Designing a minibinder against a Gordonia acyl carrier protein

How can a small helical protein cover a surface that mixes hydrophobic side chains with acids, bases and hydroxyl groups? Nonpolar groups favor burial, while polar groups give up water at a cost unless they find a new partner. This site on an acyl carrier protein from Gordonia makes both demands, across helices and loops.

Target sequence: MEINKSDIRGILDKYGKLTVAAEEVSDDTDLFTVGLTSHATVNVMLGLEDLYDVEFPEEILKKSTFSSVNSLASALSTLVAAGV

Starting binder, 75 residues: PPNMTPEEIAEVIFMLSMLIGREIKKNPELSREELKAFSDRLVEEQASKMPDETADAFREYMDGVFDLLIEFLRQ

Predicted structure:
Amino acid sequence: MEINKSDIRGILDKYGKLTVAAEEVSDDTDLFTVGLTSHATVNVMLGLEDLYDVEFPEEILKKSTFSSVNSLASALSTLVAAGV
Amino acid sequence: PPNMTPEEIAEVIFMLSMLIGREIKKNPELSREELKAFSDRLVEEQASKMPDETADAFREYMDGVFDLLIEFLRQ
């Protein structure tokens, strides 16, 4: 399954509670500066896990993983390639 | 064992919050007591890697914030 940043933005719009539309956020913008909270991050994680049929392993459960569209895309690419 | 920086402690707290949050969302019927037991297992696993004074402070902190944390995560 390929990683599409548009799908990531859809999850962010649905669960991220951002102060702006995810389409307005650049790929490298720090999501925590535009309204992503720890609570919303859990929901974003679960939405992405459902979408790509993966589970984020403990060692990547850190702020840097969820800090941007790019970091999410990179983590998801790695997880999908490993089939986890 | 080396002392932990505030940033290292904050990263552990972030990771635990994500793990507890996932547990809450996947098992919405869990009681406060069951969630506390889950949280305490995670806290002790991390605390066992810390110097004694840091571990004691970490345990106290997590105990002190537990109810507020699960309130946030249930939203």

Every structure here is computed, and every binding outcome is inferred from those models without measurement. Substitutions are always in the binder. Each design is compared with the parent sequence, the best one up to that point.

Design 1. With p.Met18Phe, the binder is predicted to bind more weakly. Both side chains touch target Thr41, Val42, Met45, Leu61 and Phe66, but binder Phe14 loses target Leu61. A rigid ring may fit this largely hydrophobic patch less comfortably than a flexible chain.

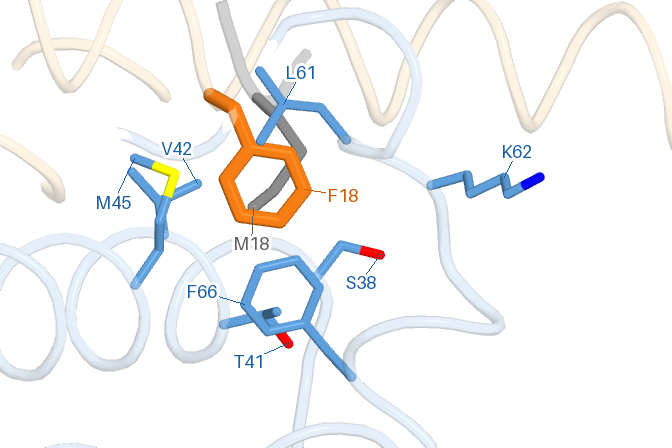
Substitution p.Met18Phe near target Val42, Met45 and Phe66, with the old side chain gray, the new one orange and target residues blue. Here and below, any dashes link polar atoms that lie close in one sampled model; only those that persist from model to model count as bonds in the text.

Design 2. Combining p.Phe14Tyr, p.Leu19Asn, p.Lys26Met and p.Gln75Glu weakens predicted binding. Binder Tyr14 keeps the old ring's partners, but polar Asn19 only grazes target Glu58 and Leu61. Uncharged Met26 trades a salt bridge with target Glu55 for contact with Leu46. Either loss could contribute.

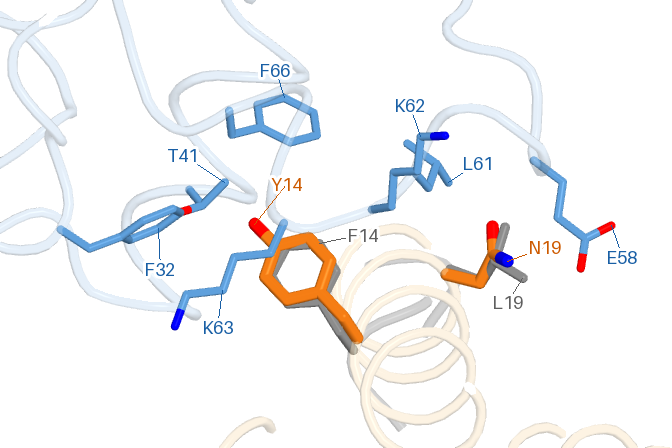
Substitutions p.Phe14Tyr and p.Leu19Asn near target Glu58, Leu61 and Phe66.

Design 3. The pair p.Arg22Tyr and p.Gln75Met is predicted to bind more weakly. On the target, the arginine lies along Met45, Leu46 and Glu55, forms a salt bridge with Glu49 and hydrogen-bonds to the Phe56 backbone. Tyrosine retains only Met45. Binder Gln75 has little contact to lose, so position 22 is the likelier cause.

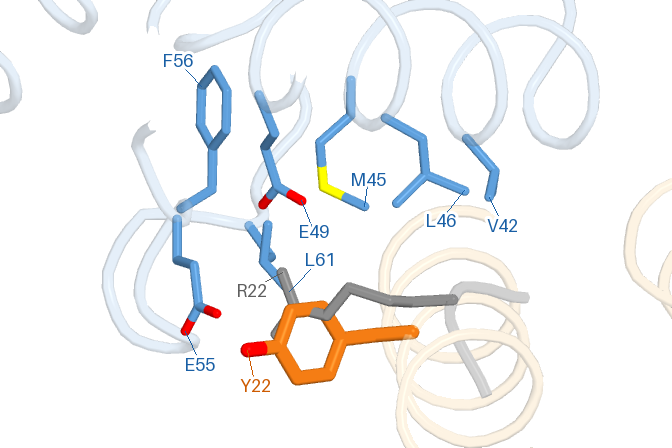
Substitution p.Arg22Tyr near target Met45, Glu49 and Phe56.

Design 4. Together, p.Tyr61Ala and p.Phe72Tyr give tighter predicted binding and a new parent sequence. Binder Phe72 merely brushes target His39, whereas Tyr72 rests against target Lys17, His39 and Ala40. Binder Leu68 and Leu69 also reach His39, and Leu73 meets target Val42. The third helix appears better seated, though either substitution could be responsible, even with binder position 61 making no steady contact.

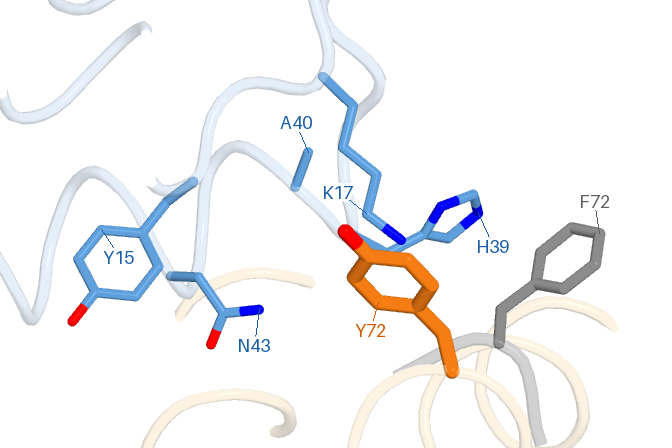
Substitution p.Phe72Tyr near target Lys17, His39 and Ala40.

Design 5. A design carrying p.Phe14Leu, p.Leu19Phe, p.Tyr72Trp and p.Leu73Phe is predicted to bind far more weakly. The smaller binder Leu14 gains target Ser38 but loses Leu61, Lys62 and Phe66. In the third helix, Trp72 abandons the tyrosine's partners for target Tyr15, and Phe73 shifts from target Val42 to Leu46. Both helices seem disturbed.

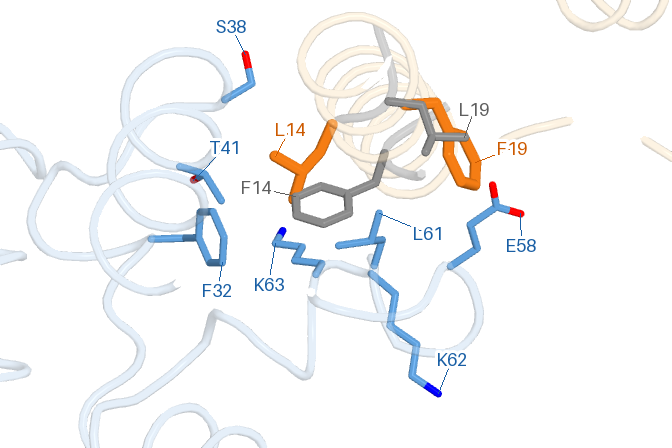
Substitutions p.Phe14Leu and p.Leu19Phe near target Phe32, Glu58 and Leu61.

Design 6. With p.Met18Leu, p.Lys25Met, p.Pro51Leu and p.Ala57Gly, binding is predicted to tighten, and all four carry forward. Binder Leu18 keeps the methionine's partners in the parent sequence and adds target Phe66. Binder Met25 offers target Leu46 an uncharged neighbor in place of lysine. Both suit a hydrophobic surface, but the credit cannot be divided, and positions 51 and 57 could act indirectly.

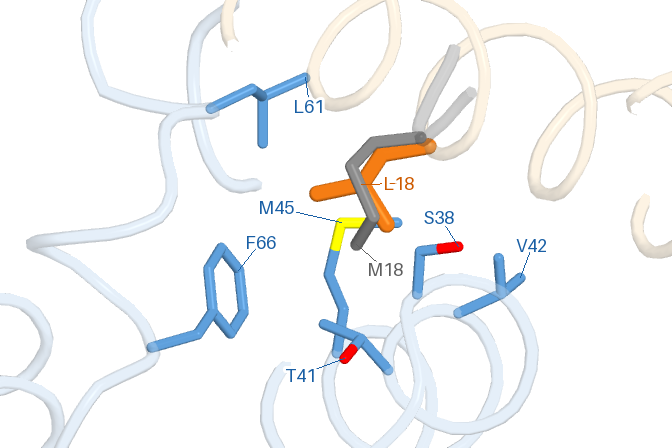
Substitution p.Met18Leu near target Met45, Leu61 and Phe66.

Design 7. On its own, p.Leu68Glu is predicted to bind more tightly and becomes the parent sequence. Leucine simply lies against target His39. Glutamate keeps that contact and adds a hydrogen bond, plausibly because its carboxylate gives the histidine ring a polar partner.

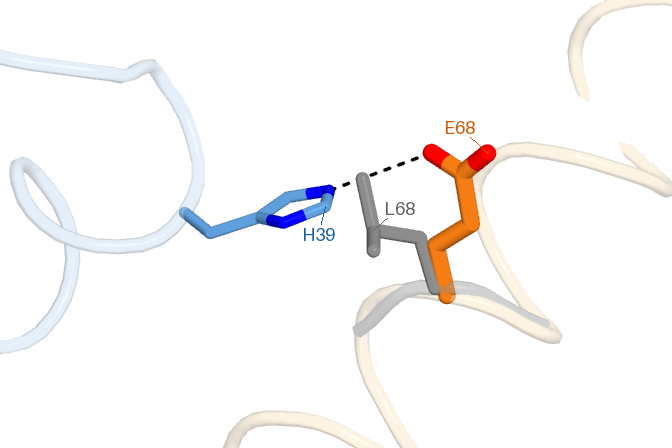
Substitution p.Leu68Glu beside target His39.

Design 8. Predicted binding weakens with p.Leu18Met and p.Met25His. Both positions keep their partners, although binder Arg22 loses target Met45 and binder Leu69 loses target His39. Leucine may fit position 18 better, or polar histidine may suit target Leu46 poorly. This pair cannot separate the two explanations.

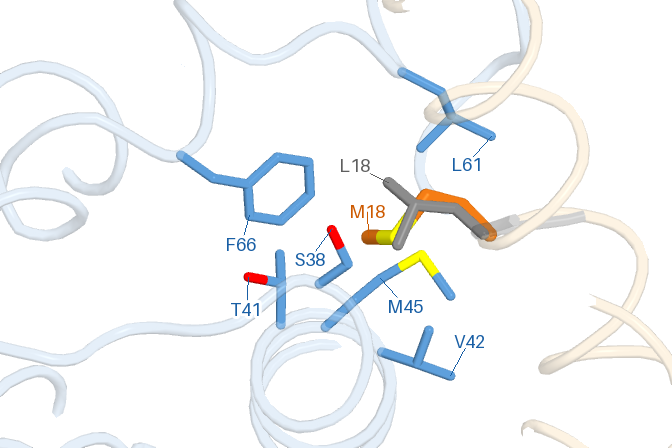
Substitution p.Leu18Met near target Val42, Met45 and Leu61.

Design 9. The pair p.Glu11Asp and p.Leu18Ala is predicted to bind far more weakly. Binder Glu11 hydrogen-bonds to the backbone of target Lys63, a bond that the shorter aspartate lacks. Binder Ala18 retains only target Leu61, probably leaving the hydrophobic patch underfilled.

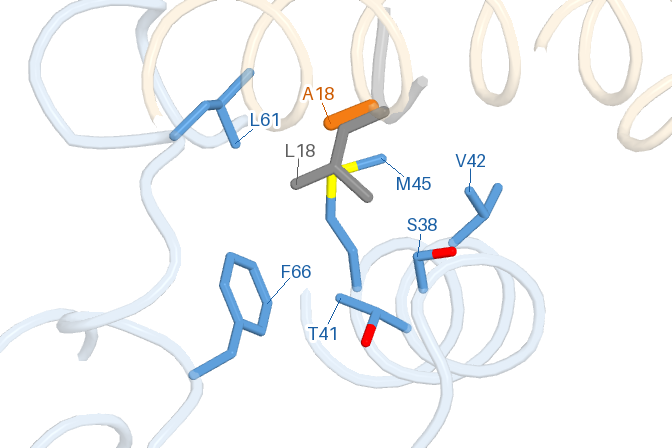
Substitution p.Leu18Ala near target Val42, Leu61 and Phe66.

Design 10. Introducing p.Glu11Lys, p.Lys26Arg, p.Tyr72Ala and p.Leu73Phe makes predicted binding much weaker. Binder Lys11 has no steady hold on target Lys63, perhaps because like charges repel, and Ala72 loses target Ala40. Binder Arg26 forms salt bridges with target Glu49 and Glu55, and Phe73 adds target His39, but these gains apparently do not compensate.

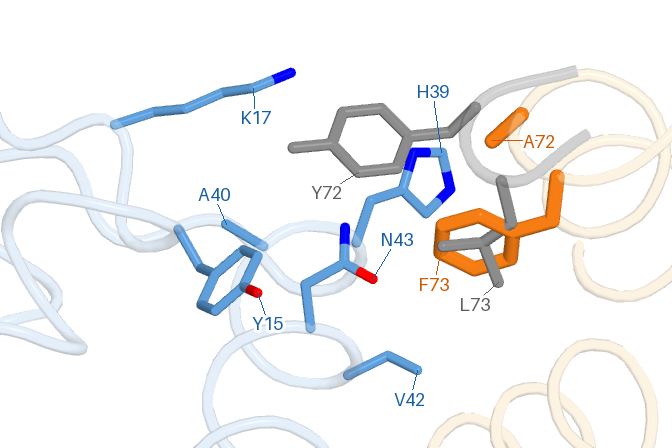
Substitutions p.Leu73Phe and p.Tyr72Ala near target His39, Ala40 and Val42.

Design 11. The set p.Phe14Trp, p.Ser17Gly, p.Leu18Ile and p.Leu73Val is predicted to bind far more weakly. Binder Trp14 keeps most of the old ring's partners, but Ile18, branched nearer the backbone, loses target Val42 and Phe66. The shorter Val73 also loses Val42. Hydrogen bonds from binder Glu11 and Glu68 disappear too, suggesting that hydrophobic character cannot make up for a poor fit.

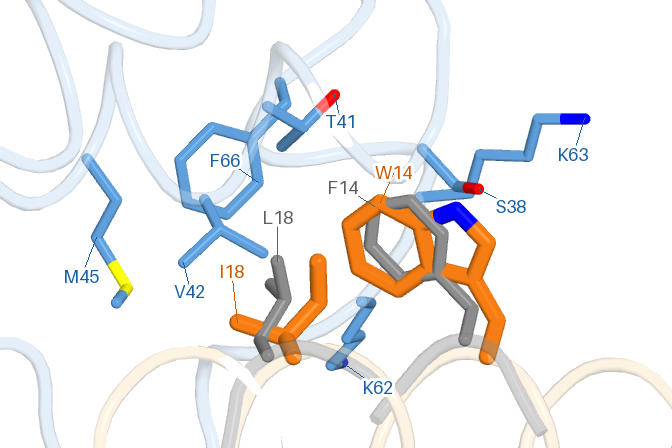
Substitutions p.Phe14Trp and p.Leu18Ile near target Thr41, Val42 and Phe66.

Design 12. With p.Glu60Ala, predicted binding is about the same, and the parent sequence stays. Neither side chain at this third-helix position makes steady contact with the target, consistent with the charge mattering little.

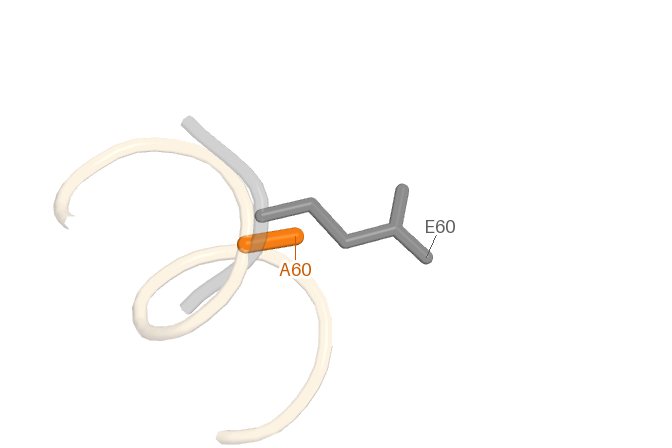
Substitution p.Glu60Ala, with no target residue near enough to draw.

Design 13. Together, p.Met15Ala, p.Lys26Arg, p.Val43Thr and p.Leu73Phe are predicted to bind more weakly. Binder Arg26 again pairs with target Glu49 and Glu55, and Phe73 adds target Asn43. However, the small Ala15 loses target Glu58, binder Phe14 loses target Leu61, and the Glu11 and Glu68 hydrogen bonds vanish. These scattered losses may outweigh the gains.

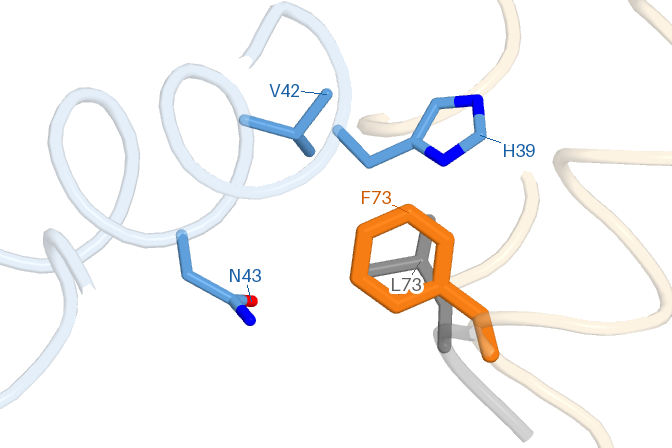
Substitution p.Leu73Phe near target His39, Val42 and Asn43.

Design 14. Alone, p.Arg22His weakens predicted binding. Histidine still touches target Met45 and Leu46, but a hydrogen bond replaces the salt bridge to Glu49, and the contacts with Glu55 and the Phe56 backbone disappear. Like tyrosine, it seems to lack the reach and dependable positive charge of arginine.

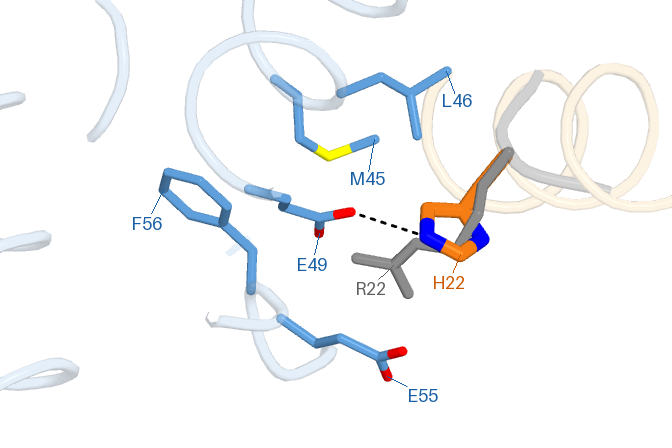
Substitution p.Arg22His near target Glu49, Glu55 and Phe56.

Design 15. Combining p.Glu23Phe, p.Glu68His, p.Leu73Phe and p.Arg74Lys gives far weaker predicted binding. Binder His68 touches target His39 without the hydrogen bond. Binder Phe73 adds target Asn43, while Tyr72 loses target Ala40 and hydrogen-bonds to target Lys17. Positions 23 and 74 make no steady contact. These modest shifts do not fully explain so large a drop.

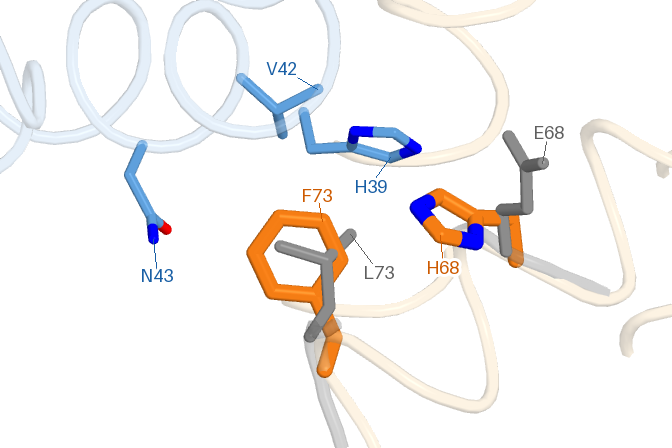
Substitutions p.Leu73Phe and p.Glu68His near target His39, Val42 and Asn43.

Design 16. The pair p.Ser17Thr and p.Glu71Asp is predicted to bind more tightly, and both join the parent sequence. Binder Ser17 only grazes target Val42, whereas Thr17 sits against target Ser38, and binder Phe14 gains target Thr41. The extra methyl group may improve the fit, although an indirect effect of Asp71 remains possible. Binder Glu68 loses target His39 altogether, so that hydrogen bond appears dispensable.

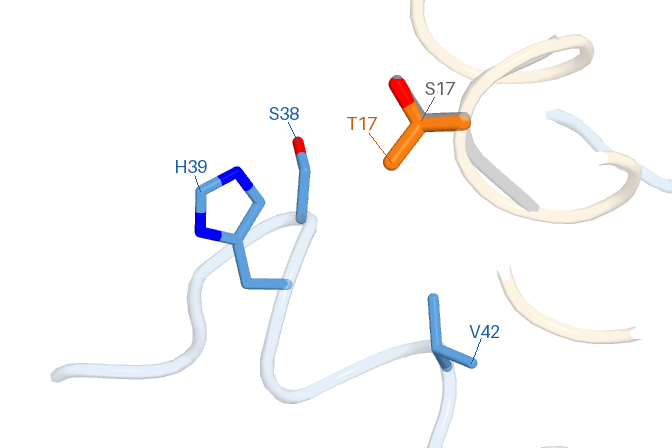
Substitution p.Ser17Thr near target Ser38, His39 and Val42.

Design 17. By itself, p.Lys26Arg leaves predicted binding essentially unchanged and is not kept. Lysine already forms a salt bridge with target Glu55, and arginine adds Glu49. The extra pairing may bring little because binder Arg22 already engages that acid.

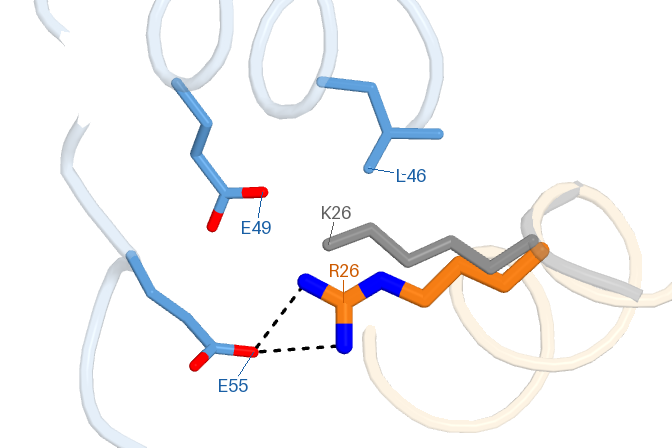
Substitution p.Lys26Arg near target Leu46, Glu49 and Glu55.

The best overall is design 16, which also carries the substitutions from designs 4, 6 and 7. It is predicted to bind far more tightly than the starting binder, with a confidently modelled interface.

Final sequence: PPNMTPEEIAEVIFMLTLLIGREIMKNPELSREELKAFSDRLVEEQASKMLDETADGFREAMDGVFDELIDYLRQ

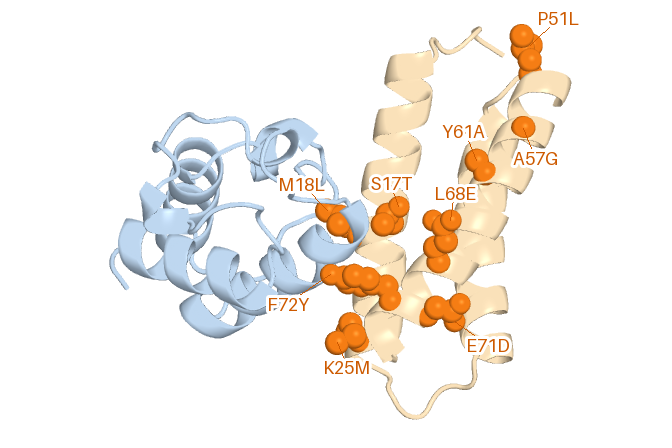
The final complex, with the target pale blue, the binder pale orange and side chains that differ from the start as orange spheres.

The predictions favor a closely fitted hydrophobic center on the binder's first helix. Phe14 spans the target surface from Phe32 to Phe66, while medium-sized Leu18 covers target Thr41, Val42, Met45, Leu61 and Phe66. Binder Met15 and Leu19 flank them at target Glu58 and Leu61, Met25 covers target Leu46, and Thr17 meets target Ser38. On the third helix, Leu69 and Tyr72 lie against target His39, and Leu73 against target Val42.

Around this center, the models favor polar side chains with enough reach: binder Glu11 for the target Lys63 backbone, Arg22 for target Glu49 and the Phe56 backbone, and lysine or arginine at binder position 26 for target Glu55. They disfavor phenylalanine at binder position 18 and histidine at 22, each tested alone. Designs that replace binder Glu11, Phe14 or Leu73, or put alanine at 15, 18 or 72, also fare worse, though always alongside other substitutions. Added bulk or an extra salt bridge does not by itself ensure tighter predicted binding.